Designing a minibinder against beta-phosphoglucomutase

The target is beta-phosphoglucomutase from Chamaesiphon, possibly a single domain of the protein. The binding site is a mostly helical surface where hydrophobic side chains lie among polar and charged ones.

Target sequence: MDKLEREPHIAAVIFDLDGVIANTVYYHYLSWQQLADEEGIPFDKHTHDEGMLGLNREDALQYLLGDRASKLSPIQQQLLLNRKNDYYLQLINELNYDNLLPGIGNLLVELHAAGIKVALGSSSKNAEIVLQRLKIRHLFDFLADGNSVSNLKPCPDVFLYAAEALGVAPANCLVVEDAPAGIAAGLAAGMWVLGVGPYERLARAHLVLPTLADIGWADIVEKVNYYHKSGG

Starting binder sequence: MSLSEAEREVYRRGAIARLAVLEELLRRGRKATPEDRALMDRVIDVVLAGIDGDPSVTPEMARELEARVRAIVA

Co-folded model of the target and the binder:
Amino acid sequence: MDKLEREPHIAAVIFDLDGVIANTVYYHYLSWQQLADEEGIPFDKHTHDEGMLGLNREDALQYLLGDRASKLSPIQQQLLLNRKNDYYLQLINELNYDNLLPGIGNLLVELHAAGIKVALGSSSKNAEIVLQRLKIRHLFDFLADGNSVSNLKPCPDVFLYAAEALGVAPANCLVVEDAPAGIAAGLAAGMWVLGVGPYERLARAHLVLPTLADIGWADIVEKVNYYHKSGG
Amino acid sequence: MSLSEAEREVYRRGAIARLAVLEELLRRGRKATPEDRALMDRVIDVVLAGIDGDPSVTPEMARELEARVRAIVA
């Protein structure tokens, strides 16, 4: 019948947290550095940036430990994760508006004005605390995080959970991501995906922008429509 | 407690106003004064309390604070 529409209509935006909403990667680095120093593990910013970006905390610990991991029980490794988490929580107590990445504040204002539903889809187990420290928690209609799903990115579960809670079909959602695993998750969810960062790392996304600075919601909608009409 | 979507939106407008004002100050190359910062912090406290059903806050308080926050860049 003729009741089906084929035009893309974005009704929800689902943001990743780390590297999209706020530059919390630096605080993760500092918390890992403190743990590494206490454990006598050689570690620096270069090592972190080469091997740990985009990993969940368990995989990041495996990278940090290297061969040492085989010498530690699961309980001992969990204690290390707890200590790293405690250091991270102490560091993020200082978060404020200045820690929002460029363009995020304006985009959130514009999404609200356009009646677009907003959710978080994060692998982080600390996502709510981060949003509270940034004083933007109540701008999100729903929060799906590392506590919400069993299968983390690149599995689509966190994004599908958010879309279901918002009552929005995946095809009407836009995921905003800065990591290849998150882009894979958004694509697997059947959603539109905007990558923010270097094109060569994020090229699988439908759209890639180096930054959201000076980018408005209307610009994003125009780019989605162009991509759709061009067939990719 | 059972907030309607309309009541929740009143509280959200306060949080949106704070963000809009901060973005405008940034665009102008200005920083919020300590007094403006305190006002913006207060609107967030009211938003949090209101959404959580705290009887000490009302949507009218949120509307009043929103107006004062927006006046920072008027």

Helix 1 of the 74-residue binder lies across target Y97, G105, L108, V109, H112 and L139, while helix 2 meets target K135 and H138. All edits are to the binder, and residues numbered above 74 belong to the target. Every structure and binding effect here is predicted by computer, and none is measured in a laboratory. Each mutant is built on and compared with the running best, initially the starting design.

1. Is the binder worse after I16Q and R18K? In helix 1, I16 rests against target H112 and L139, while R18 lies along target K135 and hydrogen-bonds to its backbone. Yes, it is predicted to bind far worse. No reliable bound arrangement emerges. Glutamine may be too polar beside L139, or lysine may not reproduce arginine's hydrogen bond.

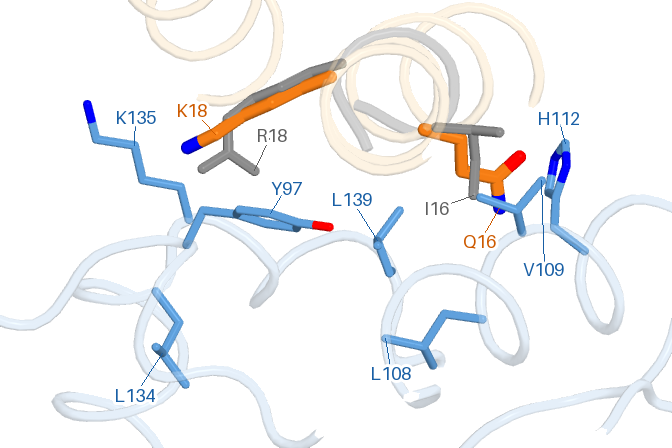
I16Q and R18K are laid onto the earlier pose near target H112, K135 and L139, with old side chains gray, new ones orange and target residues blue. Only one of the repeated predictions is pictured each time, with dashes for its possible hydrogen bonds; the text counts only contacts that most of the models share.

2. Are E9F, R12K and L48I favourable for binding? E9 hydrogen-bonds to target H112, R12 bonds to the H138 backbone and forms a salt bridge with D141, and L48 in helix 2 contacts H138. Yes, they are predicted to be favourable, and this becomes the running best. K12 keeps the salt bridge and lies against H112 and L139, I48 stays on H138, and F9 only grazes H112. Lysine's added packing may help, although no edit is isolated.

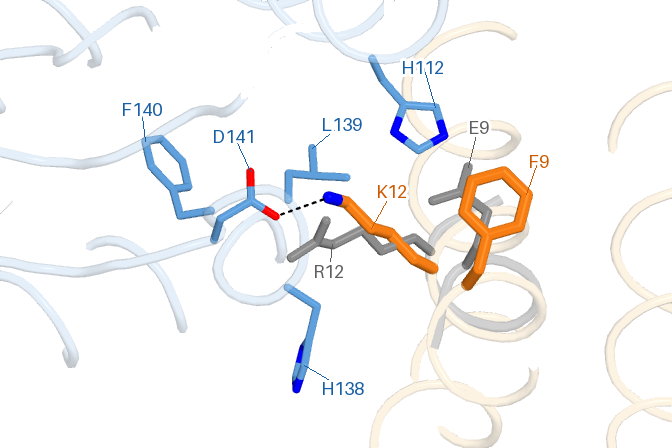
E9F and R12K are shown with target H112, H138, L139 and D141.

3. Do F9L, K12E and R18E raise binding? F9 grazes target H112, K12 pairs with D141, and R18 holds the K135 backbone. They don't; predicted binding falls sharply. The binder has no dependable placement. Two positive side chains become negative, and E12 would plausibly repel D141.

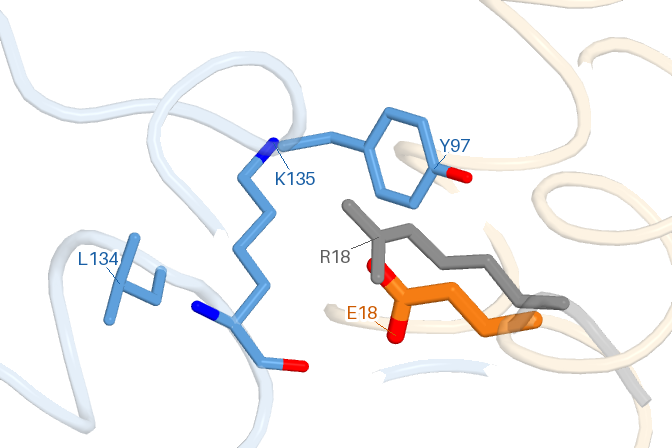
R18E is laid onto the earlier pose beside target Y97, L134 and K135.

4. Do F9N, L19V and I48L make a worse binder than the running best? F9 brushes target H112, L19 sits among Y97, G105, L108, V109 and L139, and I48 meets H138. No, predicted binding is about the same, and the edits are not kept. N9 has no lasting contact, V19 loses L108 but keeps its other neighbours, and L48 still meets H138. A smaller hydrophobic residue seems tolerable at position 19.

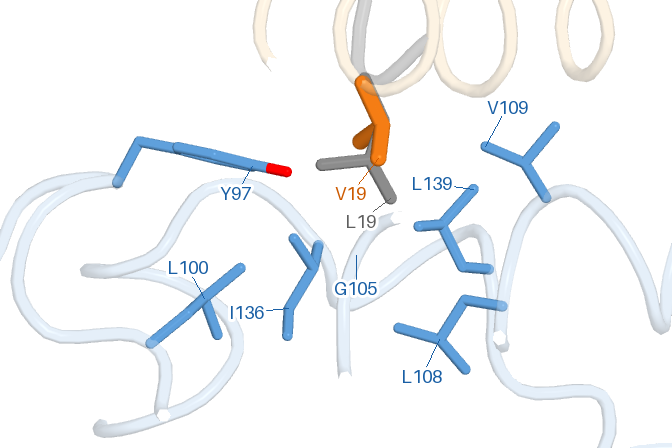
L19V is shown among target Y97, G105, L108, V109 and L139.

5. Is the combination of I16M and R18Y a favourable change? I16 contacts target H112 and L139, and R18 bonds to the backbone of K135. No, it is predicted to be strongly unfavourable. No convincing complex forms. Flexible methionine may fit less snugly than branched isoleucine, and tyrosine lacks arginine's charge and flexibility.

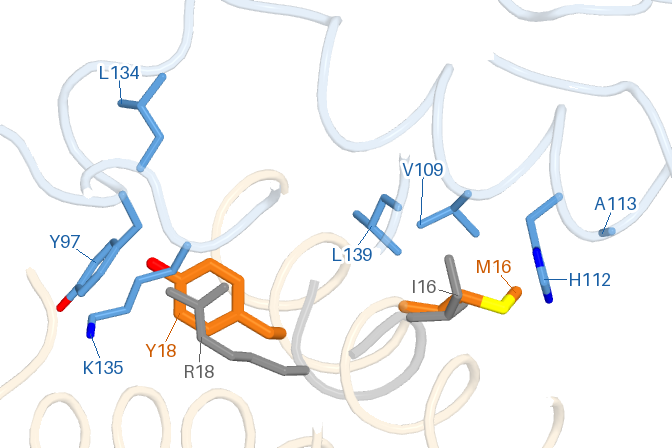
I16M and R18Y are shown near target Y97, H112, K135 and L139.

6. Do V47I and I48L raise binding? Both original residues sit in helix 2, against target H138. They don't; they lower predicted binding greatly. Both replacements still touch H138, so the contacts do not explain the loss. Since leucine at 48 is tolerated in mutant 4, suspicion falls on the extra bulk at 47 or on the pairing.

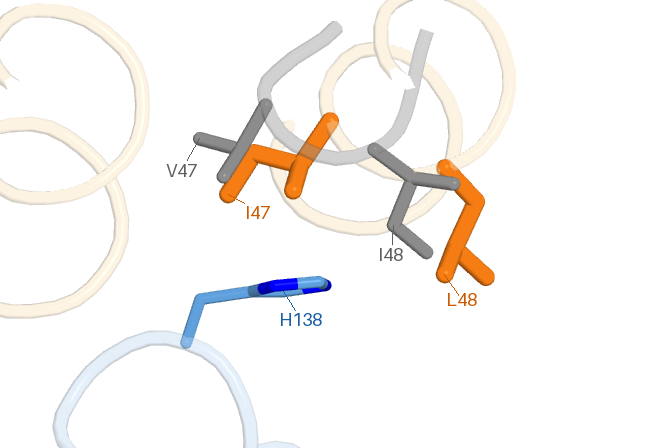
V47I and I48L are shown beside target H138.

7. Is the binder worse after A15T and I16L? In helix 1, A15 only just reaches target L139, while I16 presses on H112 and L139. Yes, it is expected to bind far worse. Its position on the target becomes uncertain. Threonine may crowd L139, or leucine's different branching may spoil the fit despite preserving hydrophobicity.

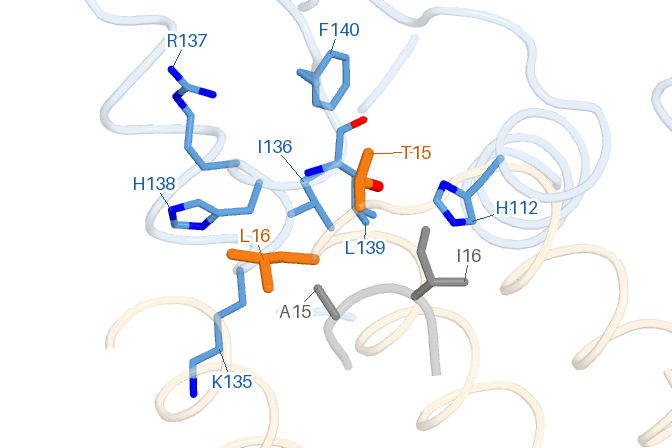
A15T and I16L are laid onto the earlier pose near target H112, H138 and L139.

8. Would K12N and D41Y be favourable? K12 forms a salt bridge with target D141, and D41 in helix 2 forms another with target K135. No, the prediction is very unfavourable. No trustworthy pose is found. Neither neutral replacement can form a salt bridge, which probably contributes, but their effects cannot be separated here.

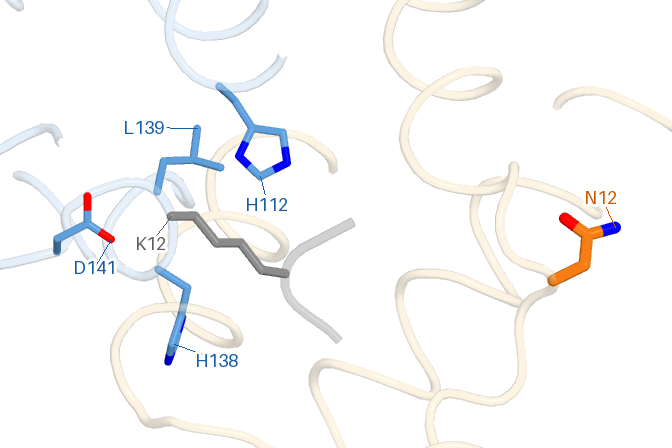
K12N is laid onto the earlier pose beside target H112, L139 and D141.

9. Do F9E and I51H raise binding? F9 makes glancing contact with target H112, and I51 in helix 2 leans on H138. They do in the prediction, and both are carried into the running best. E9 restores the original hydrogen bond to H112, while H51 stays against H138. Glutamate's ability to accept a hydrogen bond, contact between the histidine rings, or both may account for the gain.

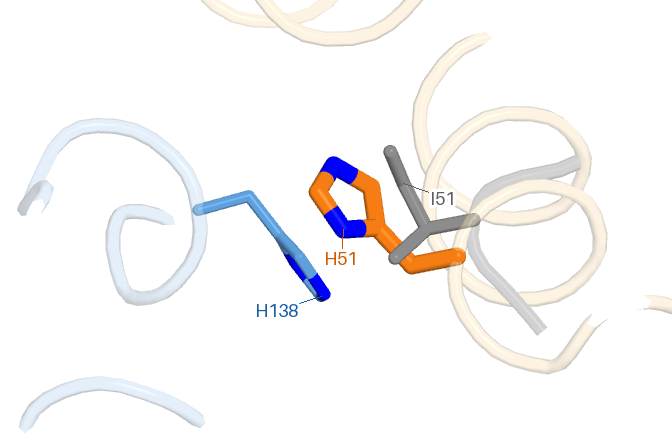
I51H is shown next to target H138.

10. Do K12I and E23I leave the binder worse than the running best? K12 pairs with target D141, while E23, further along helix 1, hydrogen-bonds to Y97 and lies against G105 and N106. Yes, modelled binding is far worse. The binder finds no clear seat, plausibly because isoleucine can supply neither polar interaction.

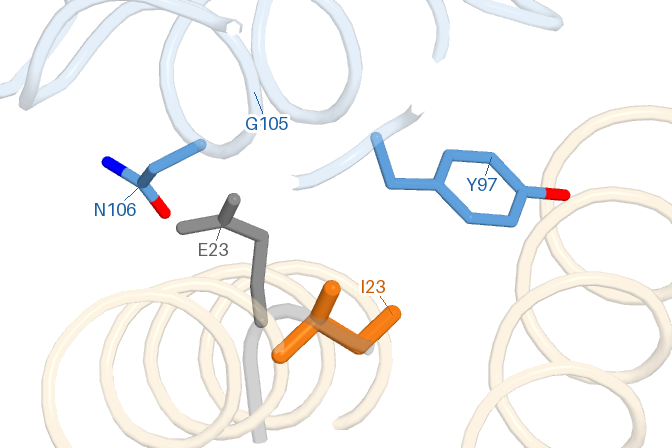
E23I is shown with target Y97, G105 and N106.

11. Are K12R, L19W and E23V favourable together? K12 pairs with target D141, L19 nestles among Y97, G105, L108 and V109, and E23 bonds to Y97. No, they are computed to be highly unfavourable. The bound arrangement is unresolved. Arginine at 12 already reaches D141 in the starting design, so tryptophan's bulk and the loss of glutamate are likelier causes.

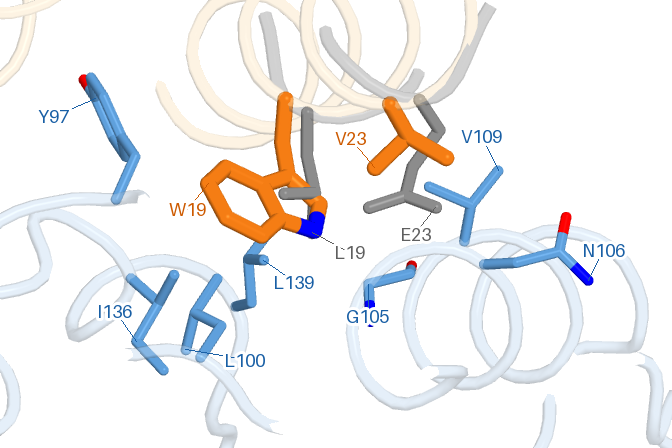
L19W and E23V are shown near target Y97, G105, N106 and V109.

12. Do E23D, V47I and I48L raise binding? E23 bonds to target Y97, and V47 and I48 rest on H138. They don't; predicted binding drops steeply. D23 touches only N106, positions 47, 48 and 51 let go of H138, and E9 and A20 lose H112 and V109 respectively. Binder Y11 now meets H138 and binder R37 pairs with target D98, suggesting a shifted pose. Aspartate may be too short to reach Y97, but the other two edits already do badly in mutant 6.

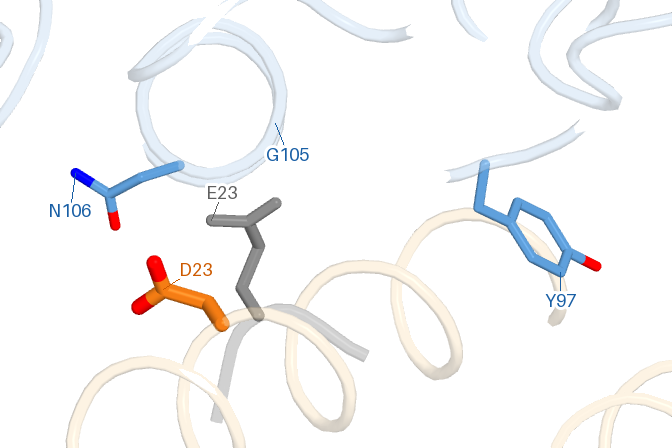
E23D is shown beside target Y97, G105 and N106.

13. Is the binder worse after E23A, V47D and H51Y? E23 hydrogen-bonds to target Y97, while V47 and H51 contact H138. Yes, it is predicted to bind worse. A23 makes no stable contact and D47 scarcely reaches H138, though Y51 rests on it. Binder R18 moves from K135 to Y97, D41 loses its bridge to K135, and R37 gains one to D98. The new contacts apparently fail to repay the losses.

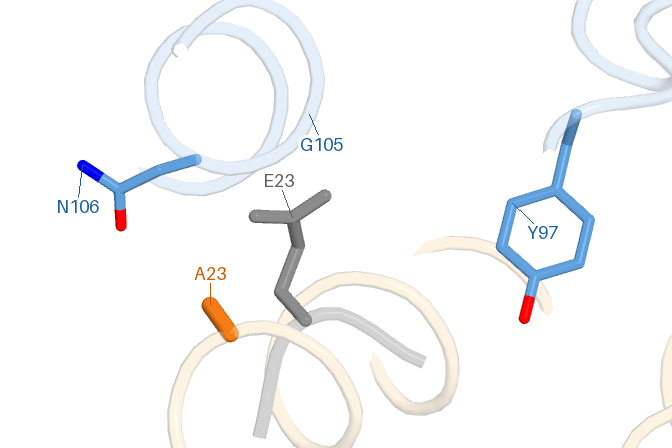
E23A is shown with target Y97, G105 and N106.

14. Would L19F and E23V favour binding? L19 occupies the patch around target L108 and V109, and E23 bonds to Y97. No, they are predicted to be very unfavourable. F19 additionally reaches L100, I136 and L139, and V23 keeps G105 and N106, but the hydrogen bonds to Y97 and from E9 to H112 disappear. Wider hydrophobic contact may not compensate for those bonds, or the ring may crowd the site.

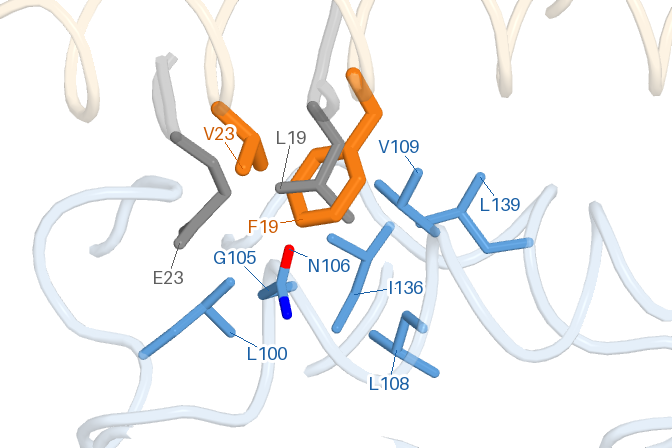
L19F and E23V are shown among target L100, N106, L108, V109 and L139.

15. Do R18E, E23Y and I48Y raise binding? R18 lies along target K135, E23 bonds to Y97, and I48 touches H138. They don't; computed binding is far lower. No credible pose remains to explain why. The charge reversal or either bulky tyrosine could be responsible.

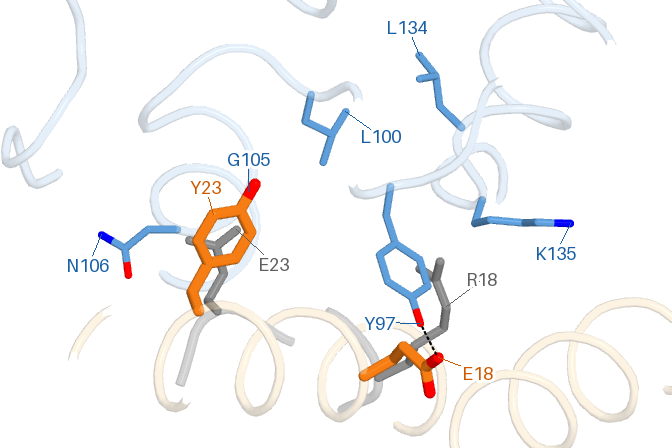
R18E and E23Y are shown near target Y97, N106 and K135.

16. Do L19W, L26K and V47L make a worse binder? L19 sits between target Y97 and V109, L26 skims Y97, and V47 meets H138. Yes, it is expected to bind far worse. The binder cannot be placed with confidence. As in mutant 11, tryptophan may be too large for position 19, although other edits accompany it both times.

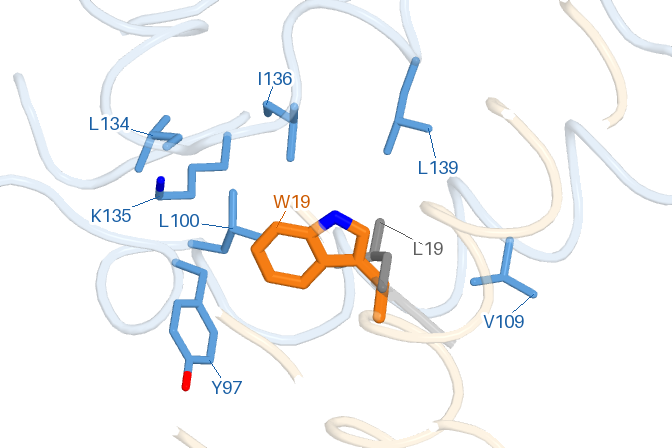
L19W is shown among target Y97, L100, V109 and L139.

17. Are I48F and H51F favourable for binding? Both existing helix 2 side chains lie against target H138. Yes, they are predicted to be favourable, and this becomes the running best. F48 spreads across Q132, K135, R137 and H138, and F51 stays on H138, although binder D41 loses its salt bridge to K135. Broad aromatic rings probably suit the histidine ring and the hydrocarbon stretches of the nearby polar side chains.

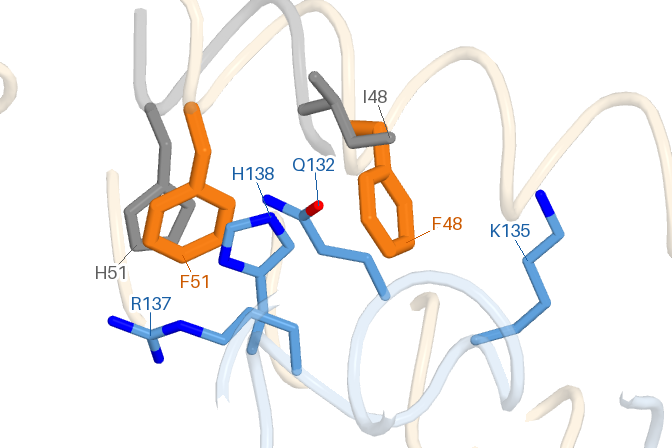
I48F and H51F are shown with target Q132, K135, R137 and H138.

Mutant 17 is the best design overall, with a confidently modelled interface and far better predicted binding than the start. Its net edits are R12K, L48F and I51F, since position 9 returns to glutamate.

Final binder sequence: MSLSEAEREVYKRGAIARLAVLEELLRRGRKATPEDRALMDRVIDVVFAGFDGDPSVTPEMARELEARVRAIVA

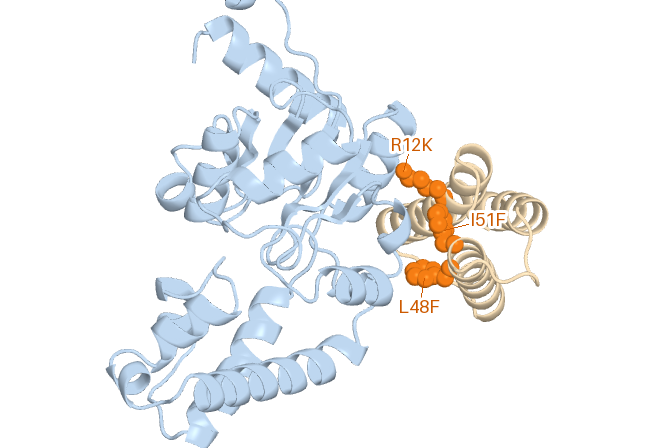
The final complex shows the target in pale blue and the binder in pale orange, with side chains that differ from the start as orange spheres.

On binder helix 1, the predictions favour a compact hydrophobic centre with polar contacts on either side. I16 covers target V109, H112 and L139, a modest aliphatic residue at 19 fits between Y97 and V109, and A20 and L22 complete the packing. Around them, E9 bonds to H112, a positive residue at 12 pairs with D141, R18 lies along K135, and E23 bonds to Y97 and the N106 backbone.

On helix 2, they favour valine at 47 and phenylalanines at 48 and 51 around target H138, with I44 against K135. The salt bridge from binder D41 appears dispensable in that setting. Because every mutant combines edits, lessons about single positions remain inferences, but the predictions argue against removing the positive charge at 12, replacing I16, R18 or E23, putting a large ring at 19, or enlarging V47.